# Reading an antibody interface on a DUF2190 family protein

The target is a DUF2190 family protein from an unclassified *Mesorhizobium*. The binder is an antibody Fv, a heavy and a light variable domain that meet the target through their hypervariable loops (CDRs). The site poses a mixed chemical problem. Much of it is a greasy strand surface of leucine, isoleucine, valine, proline and phenylalanine, which calls for nonpolar side chains that fit closely. Beside it lies a polar stretch of serine and glutamine, whose hydrogen-bonding groups need partners, and acidic residues sit nearby. A binder has to serve all of this at once.

Structures and binding outcomes alike were computed from models, not measured in a laboratory.

Target sequence: MANGTFTVPCPAGQWTKVADGANYSSALLQVTSIGGVLAAIADSQPAAGASNGVLLSQSFVPFPLAAGDQVWCQPVGAGEATVRGIGTSV

Starting binder, heavy then light chain: VH: QVQLVQSGAEVKKPGASVKLSCKASGFTFSDSHISWVRQAPGQGLEWMGEIFNKFDFTNYAQKFQGRVTITADTSTSTAYMELSSLRSEDTAVYYCARVNVTVSIRDGSTLYIYFASWGQGTLVTVSS VL: DIQMTQSPSSLSASVGDKVTITCHASQGIEANLAWYQQKPGKAPKPLIYAASKLQSGVPSRFSGGGSGADYTLTISSLQPEDFATYYCQQFFSFPSTFGQGTKVEIK

Folding the sequences together gives this model.
């Protein structure tokens, strides 16, 4: 099956969904902008002000995803971040 | 039980290319993440690049961009690294390594990365 | 690139000594650090991942610590088989990078 590629802008101060287990069984993610993001795996949008997560920077990190899993990202800095990904279809 | 068995030593002249192999067993190769690292005589470890087999995606350190090509053959569970335009400073032992990545979503989003298994190394000597 | 600087570059010690090796990153790396042991003619062997977690089969005399940009590997009571070169490696940002190594020799 062909992999999907995507680029997701992540505005500061909010959580943005970047990958969904309903569409992908795994996703390889990289932050392509300067600065990093908190990345959380959850079944819905994290609460405002939540600070749990893996800090991603420019390393490529694979995320295995169950069908109910979603990856949400929030920039750690004041500017917009950009997350690039490659997903493998379910 | 995890093994990475590398091809034999090579002697090359400046300007030539070399293609090294790394045969894997004991894990699902098609889902694996393999990195290549070299070590010049008496020197430290230098990361060269990686292949994420599950995603058919390769990535190279900028120093080697344009000279290195990392490939894999899932039918033979073998990774390859080709280095072109060889120079005497490319004399080194070249290692392949299986990268272990663990992402845990249940205990506060834990990320663990390390090189879990290393091949035995392949000496490449570049001399005129 | 994140530069990794180990201290000391080499040391001499006796069996039974406590040995501490440091690894300084040019920026914070959020404990995304591993330690490796390498003996002459051999491939490196993993010791510690996530800055402080001991790899299975590694003796408990090895421990890791630190946070932010500064990390340590400690051998609480040096044994004859511990004379080797030790490397740190960061996995926080691309490209992954190694420290220059610390050689631990018998006095």
């Amino acid at each position: 099956m062909a992999n999907g590629t995507f680029t997701v802008p992540c505005p500061a101060g909010q959580w943005t969904k970047v990958a969904d287990g309903a569409n992908y069984s795994s996703a390889l993610l990289q932050v392509t902008s300067i600065g990093g993001v908190l990345a959380a795996i959850a079944d819905s949008q994290p609460a405002a002000g939540a600070s749990n997560g893996v800090l991603l920077s420019q390393s490529f990190v694979p995320f295995p995803l169950a069908a109910g899993d979603q990856v949400w990202c929030q920039p750690v800095g004041a500017g917009e971040a950009t997350v690039r990904g490659i997903g493998t279809s379910v | 039980q995890v093994q990475l068995v590398q091809s034999g030593a090579e002697v090359k002249k400046p300007g030539a290319s070399v293609k090294l192999s790394c045969k894997a067993s004991g894990f699902t190769f098609s889902d694996s993440h393999i990195s290549w690292v070299r070590q010049a005589p008496g020197q430290g470890l230098e990361w060269m690049g990686e292949i994420f087999n599950k995603f058919d995606f390769t990535n190279y350190a900028q120093k080697f961009q344009g000279r290195v090509t990392i490939t894999a053959d899932t039918s033979t569970s073998t990774a390859y690294m080709e280095l072109s335009s060889l120079r005497s400073e490319d004399t080194a032992v070249y290692y392949c390594a299986r990268v272990n990545v663990t992402v845990s979503i249940r205990d506060g989003s834990t990320l663990y990365i390390y090189f879990a298994s290393w091949g035995q190394g392949t000496l490449v000597t570049v001399s005129s | 690139d994140i530069q990794m600087t180990q201290s000391p570059s080499s040391l001499s010690a006796s069996v039974g000594d406590k040995v501490t090796i440091t690894c300084h990153a040019s920026q914070g790396i959020e404990a995304n650090l591993a330690w490796y042991q390498q003996k002459p003619g051999k491939a490196p062997k993993p010791l510690i991942y996530a800055a402080s977690k001991l790899q299975s089969g590694v003796p408990s005399r090895f421990s890791g610590g630190g946070s932010g940009a500064d990390y340590t590997l400690t051998i609480s009571s040096l044994q004859p088989e511990d004379f080797a070169t030790y490397y740190c490696q960061q996995f926080f940002s691309f490209p992954s990078t190694f420290g220059q190594g610390t050689k631990v020799e018998i006095k």

Binder residues carry the prefix H: or L: for their chain, and residues without a prefix belong to the target. Numbering simply runs along each chain as shown. Each design changed the template, meaning the best design so far, and a swap was carried forward only if it was predicted to improve binding.

## Heavy CDR3, far side of the loop

The first design placed serine in place of H:Thr110. The predicted consequence was preserved binding, so the template stayed as it was. Threonine had made only slight contact with Val54, and serine did the same. Both are small and carry a hydroxyl, which probably explains why little changed.

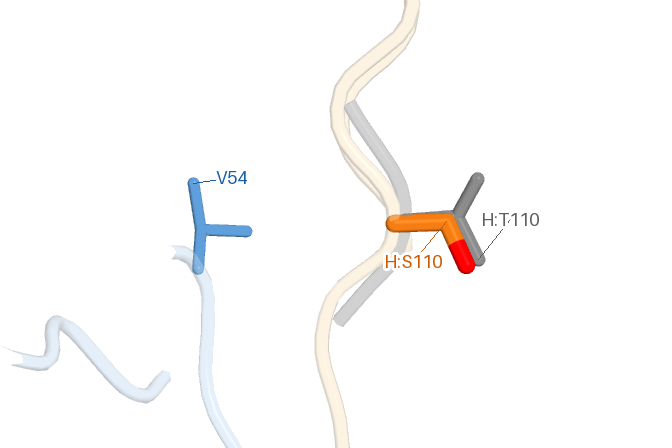
Serine in place of H:Thr110 near Val54, with the old side chain in gray, the new one in orange and the target in blue. The close-ups each come from a single predicted structure, whose polar contacts are dashed; the text follows the consensus of the predictions, so the two can differ.

The next design put serine in place of H:Asp107. The variant was predicted to keep the affinity of the template, which was retained. Neither side chain held a steady contact with the target, so losing the negative charge probably cost nothing at the interface.

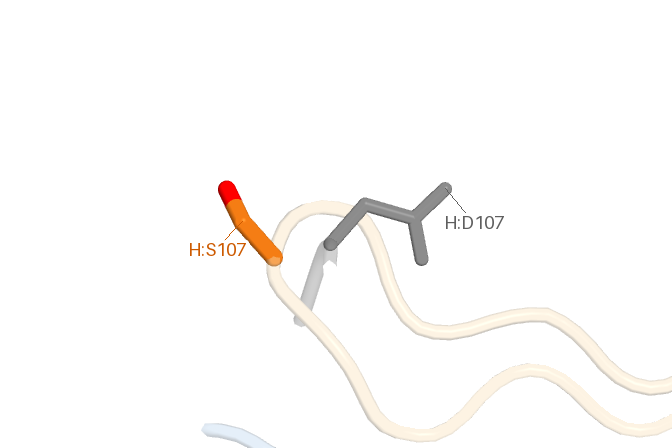
Serine in place of H:Asp107, with no target residue close enough to be drawn.

## Light CDR1 and heavy CDR2

Another design had tryptophan in place of L:Glu30, in light CDR1. In the model, the interaction with the target was preserved, and the template did not change. Glutamate had rested against Leu55, and tryptophan leaned on the same residue. The larger aromatic surface reached no additional partner, which may be why it brought no predicted gain.

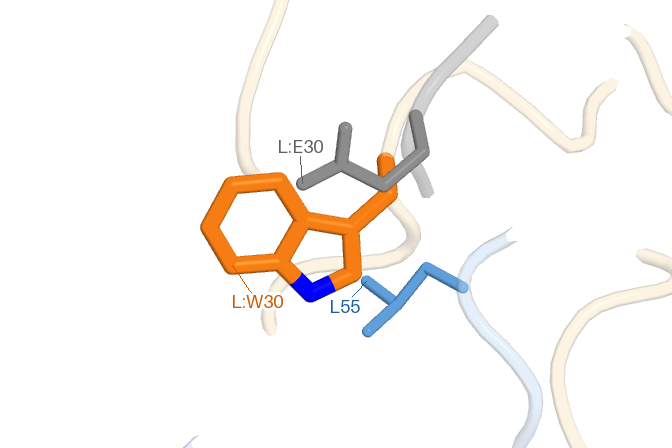
Tryptophan in place of L:Glu30 beside Leu55.

In heavy CDR2, a design carried methionine in place of H:Phe52. According to the prediction, this variant bound the target worse than the template, so the swap was dropped. Phenylalanine had covered both Leu28 and Phe60, whereas methionine kept only Leu28. Methionine is nonpolar too but has no ring, so it was probably a poorer partner for the aromatic Phe60.

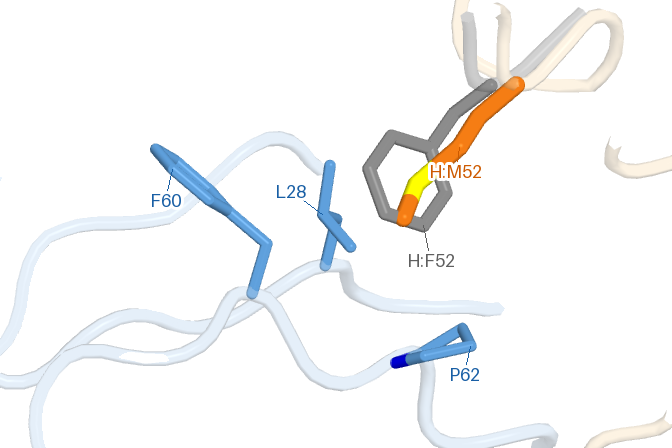
Methionine in place of H:Phe52 around Leu28, Phe60 and Pro62.

## Heavy CDR3 and light CDR3

Back in heavy CDR3, leucine went in place of H:Val101. The calculations indicated that this swap was neutral toward complex formation, and the template stood. Both side chains lay against Pro62. The extra bulk of leucine found no new contact, so size alone probably offered little here.

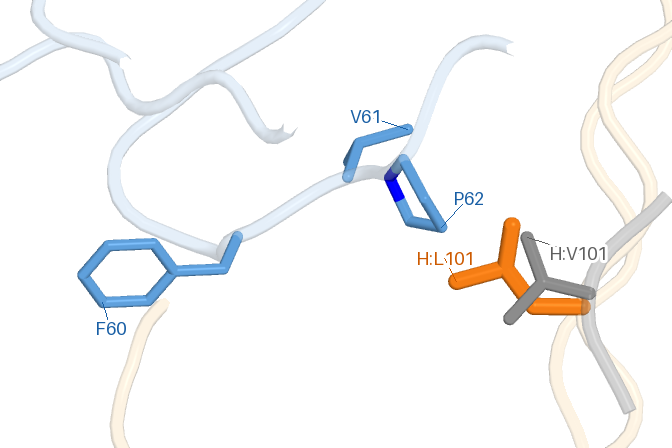
Leucine in place of H:Val101 near Phe60, Val61 and Pro62.

In light CDR3, a design had glutamine in place of L:Ser93. The predicted consequence was preserved binding, with the template unchanged. Before and after, the residue's backbone made a hydrogen bond to Ser59. Because a backbone bond does not rely on the side chain, it could plausibly survive the swap. Glutamine's own amide showed no steady bond to the target.

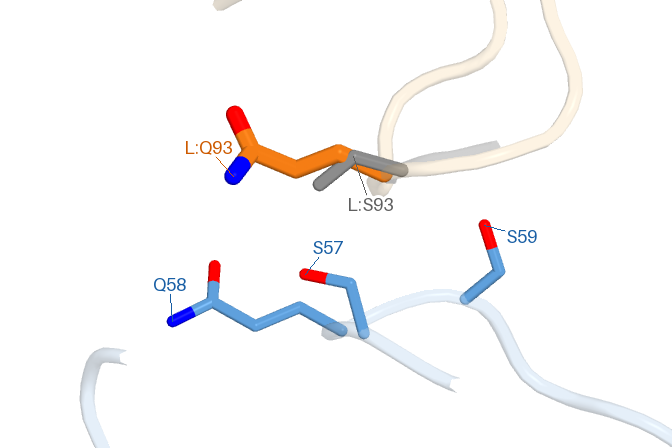
Glutamine in place of L:Ser93 near Ser57, Gln58 and Ser59.

## The aromatic residues of heavy CDR2

The next design put tryptophan in place of H:Phe57. It was predicted to lose a great deal of affinity for the target, and the swap was discarded. Phenylalanine had nestled among Leu28, Phe60 and Ile86. With tryptophan, the model settled on no reliable placement, so its contacts cannot be compared. One possible reason is that the larger ring system did not fit the space that phenylalanine had filled.

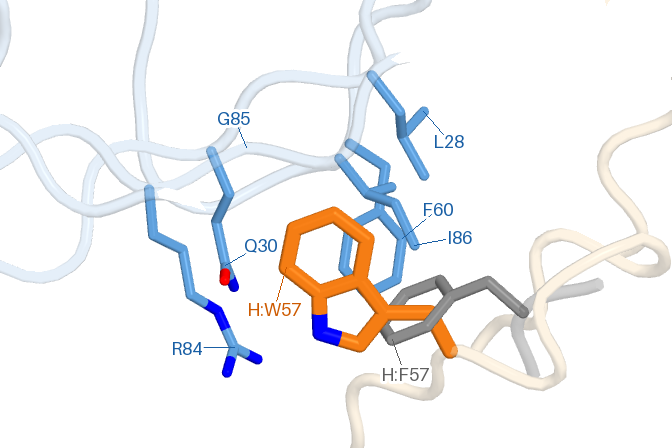
Tryptophan in place of H:Phe57 near Leu28, Phe60 and Ile86.

Valine then went in place of H:Phe52. In this model, the interaction with the target was severely weakened, and the template was kept. The contacts of phenylalanine with Leu28 and Phe60 had no dependable counterpart, because the variant's placement was uncertain. Valine is nonpolar but much smaller and has no ring, so it probably could not replace the lost surface.

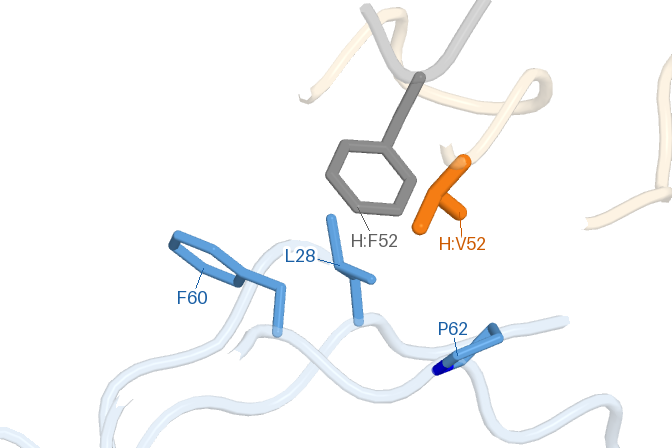
Valine in place of H:Phe52 near Leu28, Phe60 and Pro62.

At the same position, another design had leucine in place of H:Phe52. According to the prediction, it bound the target far worse than the template, which again stayed. Here too the modelled placement was unreliable. Leucine is bulkier than valine yet fared no better in kind. With methionine also falling short, the shared deficit is the missing aromatic ring, which suggests that greasiness alone was not enough.

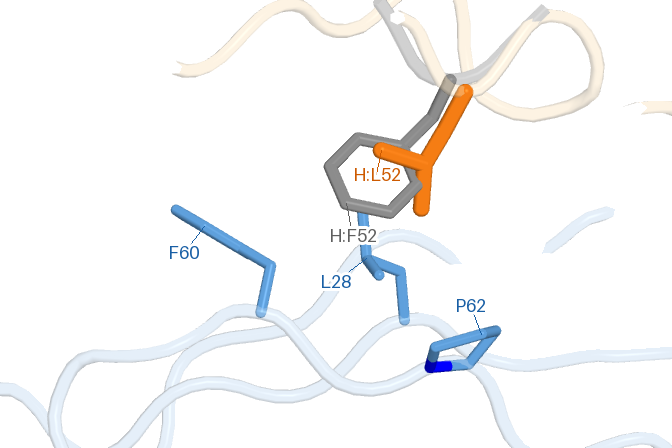
Leucine in place of H:Phe52 near Leu28, Phe60 and Pro62.

## Light CDR3 and the start of heavy CDR3

On the light chain, serine was placed in place of L:Phe92. The calculations indicated that the swap was neutral toward complex formation, so the template did not change. Phenylalanine had touched Leu55 and Ser57 while its backbone bonded to Ser59. Serine gave up the contact with Leu55 but added hydrogen bonds to Ser57, from both its side chain and its backbone, and kept the one to Ser59. The polar gains may have offset the lost nonpolar contact.

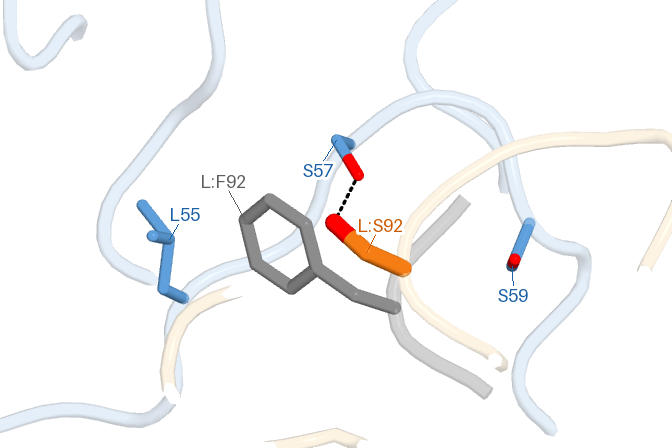
Serine in place of L:Phe92 near Leu55, Ser57 and Ser59.

A further design had threonine in place of H:Val101. The predicted consequence was strengthened binding, and this swap was carried forward into a new template. The contacts do not explain the gain, since valine and threonine both lay against Pro62. Threonine is close to valine in size but adds a hydroxyl. Because the bulkier leucine had been neutral, polarity is a more likely source of the benefit than size, though this remains a guess.

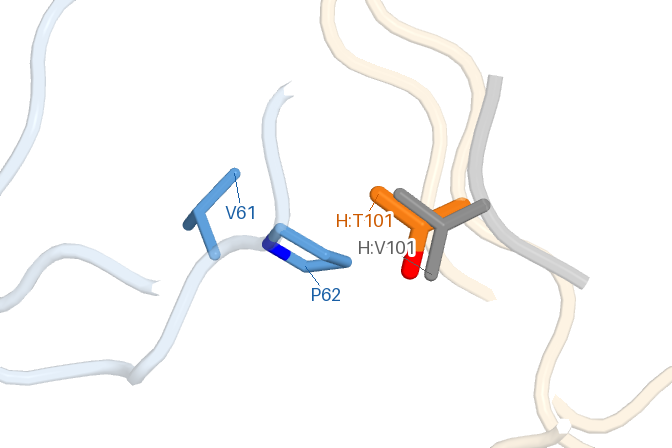
Threonine in place of H:Val101 near Val61 and Pro62.

With H:Thr101 now in the template, glycine went in place of H:Ser109. This variant was predicted to keep the affinity of the template, which stood. Both residues only grazed Gly53 and Val54, so removing serine's small side chain probably gave up little.

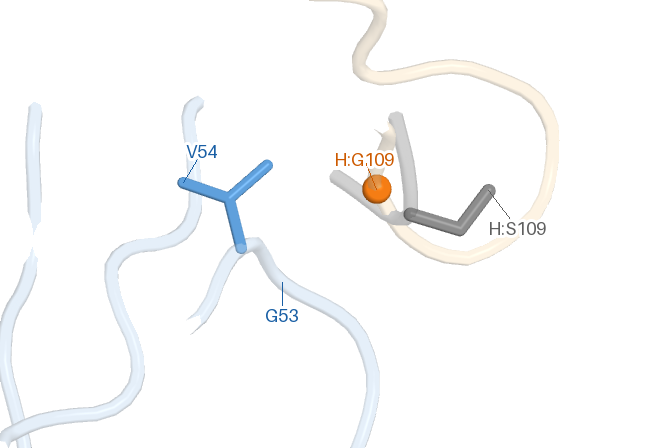
Glycine in place of H:Ser109 near Gly53 and Val54.

## Two heavy-chain loops on the strand surface

In heavy CDR2, a design carried tyrosine in place of H:Lys54. In the model, the interaction with the target was weakened, and the swap was not kept. Lysine had rested on Ser26. Tyrosine kept that contact, added Met1 and Thr88, and formed a hydrogen bond to Ser25. Elsewhere, H:Ile105 gained contacts with Ala40, Val54 and Phe63, while H:Phe55 lost its contact with Thr88. Contacts rose overall, so they do not account for the poorer prediction.

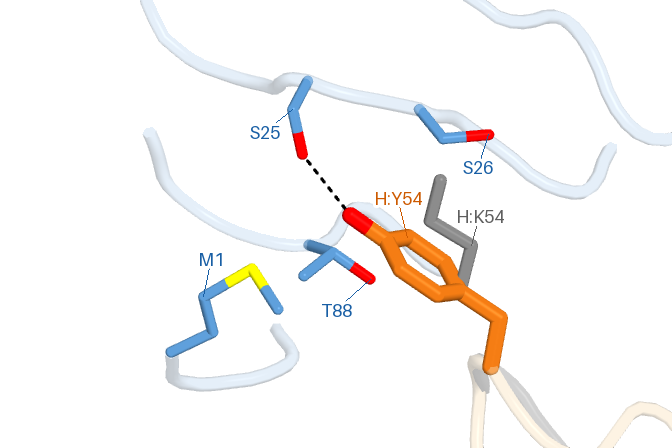
Tyrosine in place of H:Lys54 near Met1, Ser25, Ser26 and Thr88.

In heavy CDR3, aspartate was set in place of H:Leu111. According to the prediction, this variant bound the target far worse than the template, which was retained. Leucine had sat against Val54 and Val61, but aspartate held no steady contact. H:Ile105 picked up Val54, while L:Phe92 lost a backbone-to-backbone hydrogen bond with Ser59. The likely reason is that a charged side chain suits a nonpolar patch badly.

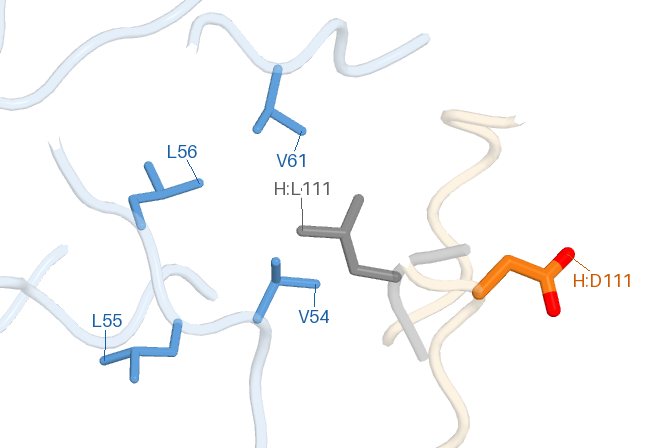
Aspartate in place of H:Leu111 near Val54, Leu55, Leu56 and Val61.

## Light CDR3 at the polar stretch

This design put asparagine in place of L:Ser93. The calculations indicated that the swap favored complex formation with the target, and it was carried forward. Serine had made a side-chain hydrogen bond to Gln58 and a backbone one to Ser59. Asparagine kept the bond to Ser59, while its side chain bonded to Ser57 and to the backbone of Gln58 and also lay against Gln58. Its amide probably served this polar stretch better than a hydroxyl. Glutamine has the same amide on a longer chain and showed no such bonds, so length seems to matter too.

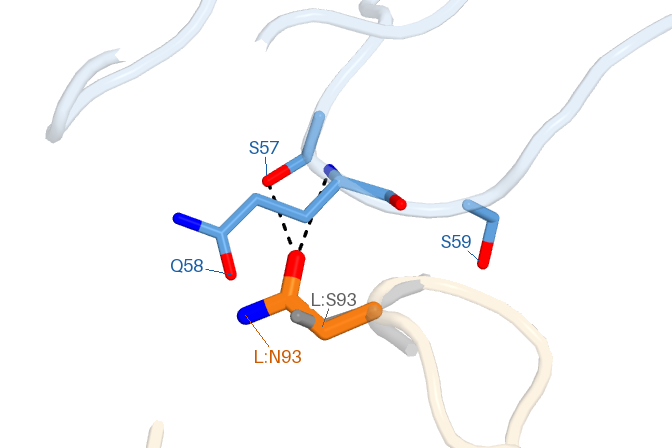
Asparagine in place of L:Ser93 near Ser57, Gln58 and Ser59.

## The finished interface

The overall best design carried two swaps, threonine in place of H:Val101 and asparagine in place of L:Ser93. It was predicted to bind far better than the starting design.

Final binder, heavy then light chain: VH: QVQLVQSGAEVKKPGASVKLSCKASGFTFSDSHISWVRQAPGQGLEWMGEIFNKFDFTNYAQKFQGRVTITADTSTSTAYMELSSLRSEDTAVYYCARVNTTVSIRDGSTLYIYFASWGQGTLVTVSS VL: DIQMTQSPSSLSASVGDKVTITCHASQGIEANLAWYQQKPGKAPKPLIYAASKLQSGVPSRFSGGGSGADYTLTISSLQPEDFATYYCQQFFNFPSTFGQGTKVEIK

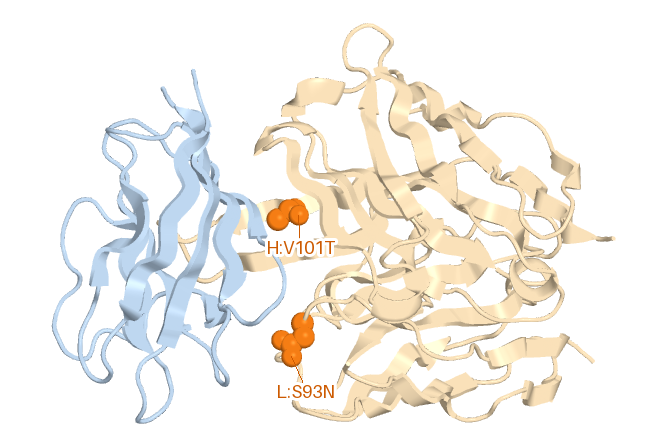
The whole final complex, with the target in pale blue, the binder in pale orange and the two changed side chains as orange spheres.

## What this target wants from a binder

The predictions favor an aromatic anchor at H:52, over Leu28 and Phe60, since methionine, leucine and valine all fell short there. They favor phenylalanine over tryptophan at H:57. H:111 wants a nonpolar side chain against Val54 and Val61, and aspartate should be avoided. At H:54, lysine was preferred to tyrosine for reasons the contacts leave open.

Threonine was favored at H:101, where leucine merely matched valine. At L:93, a short amide side chain suited Ser57 and Gln58, while the longer glutamine brought no gain. The swaps tried at H:107, H:109, H:110, L:30 and L:92 were tolerated, so these positions look less demanding.

Two features of the final model were never tested by a swap. H:Phe55 touches several strand residues, and H:Arg106 forms salt bridges with Asp43 and Asp69. Both look worth preserving, but their importance remains an inference.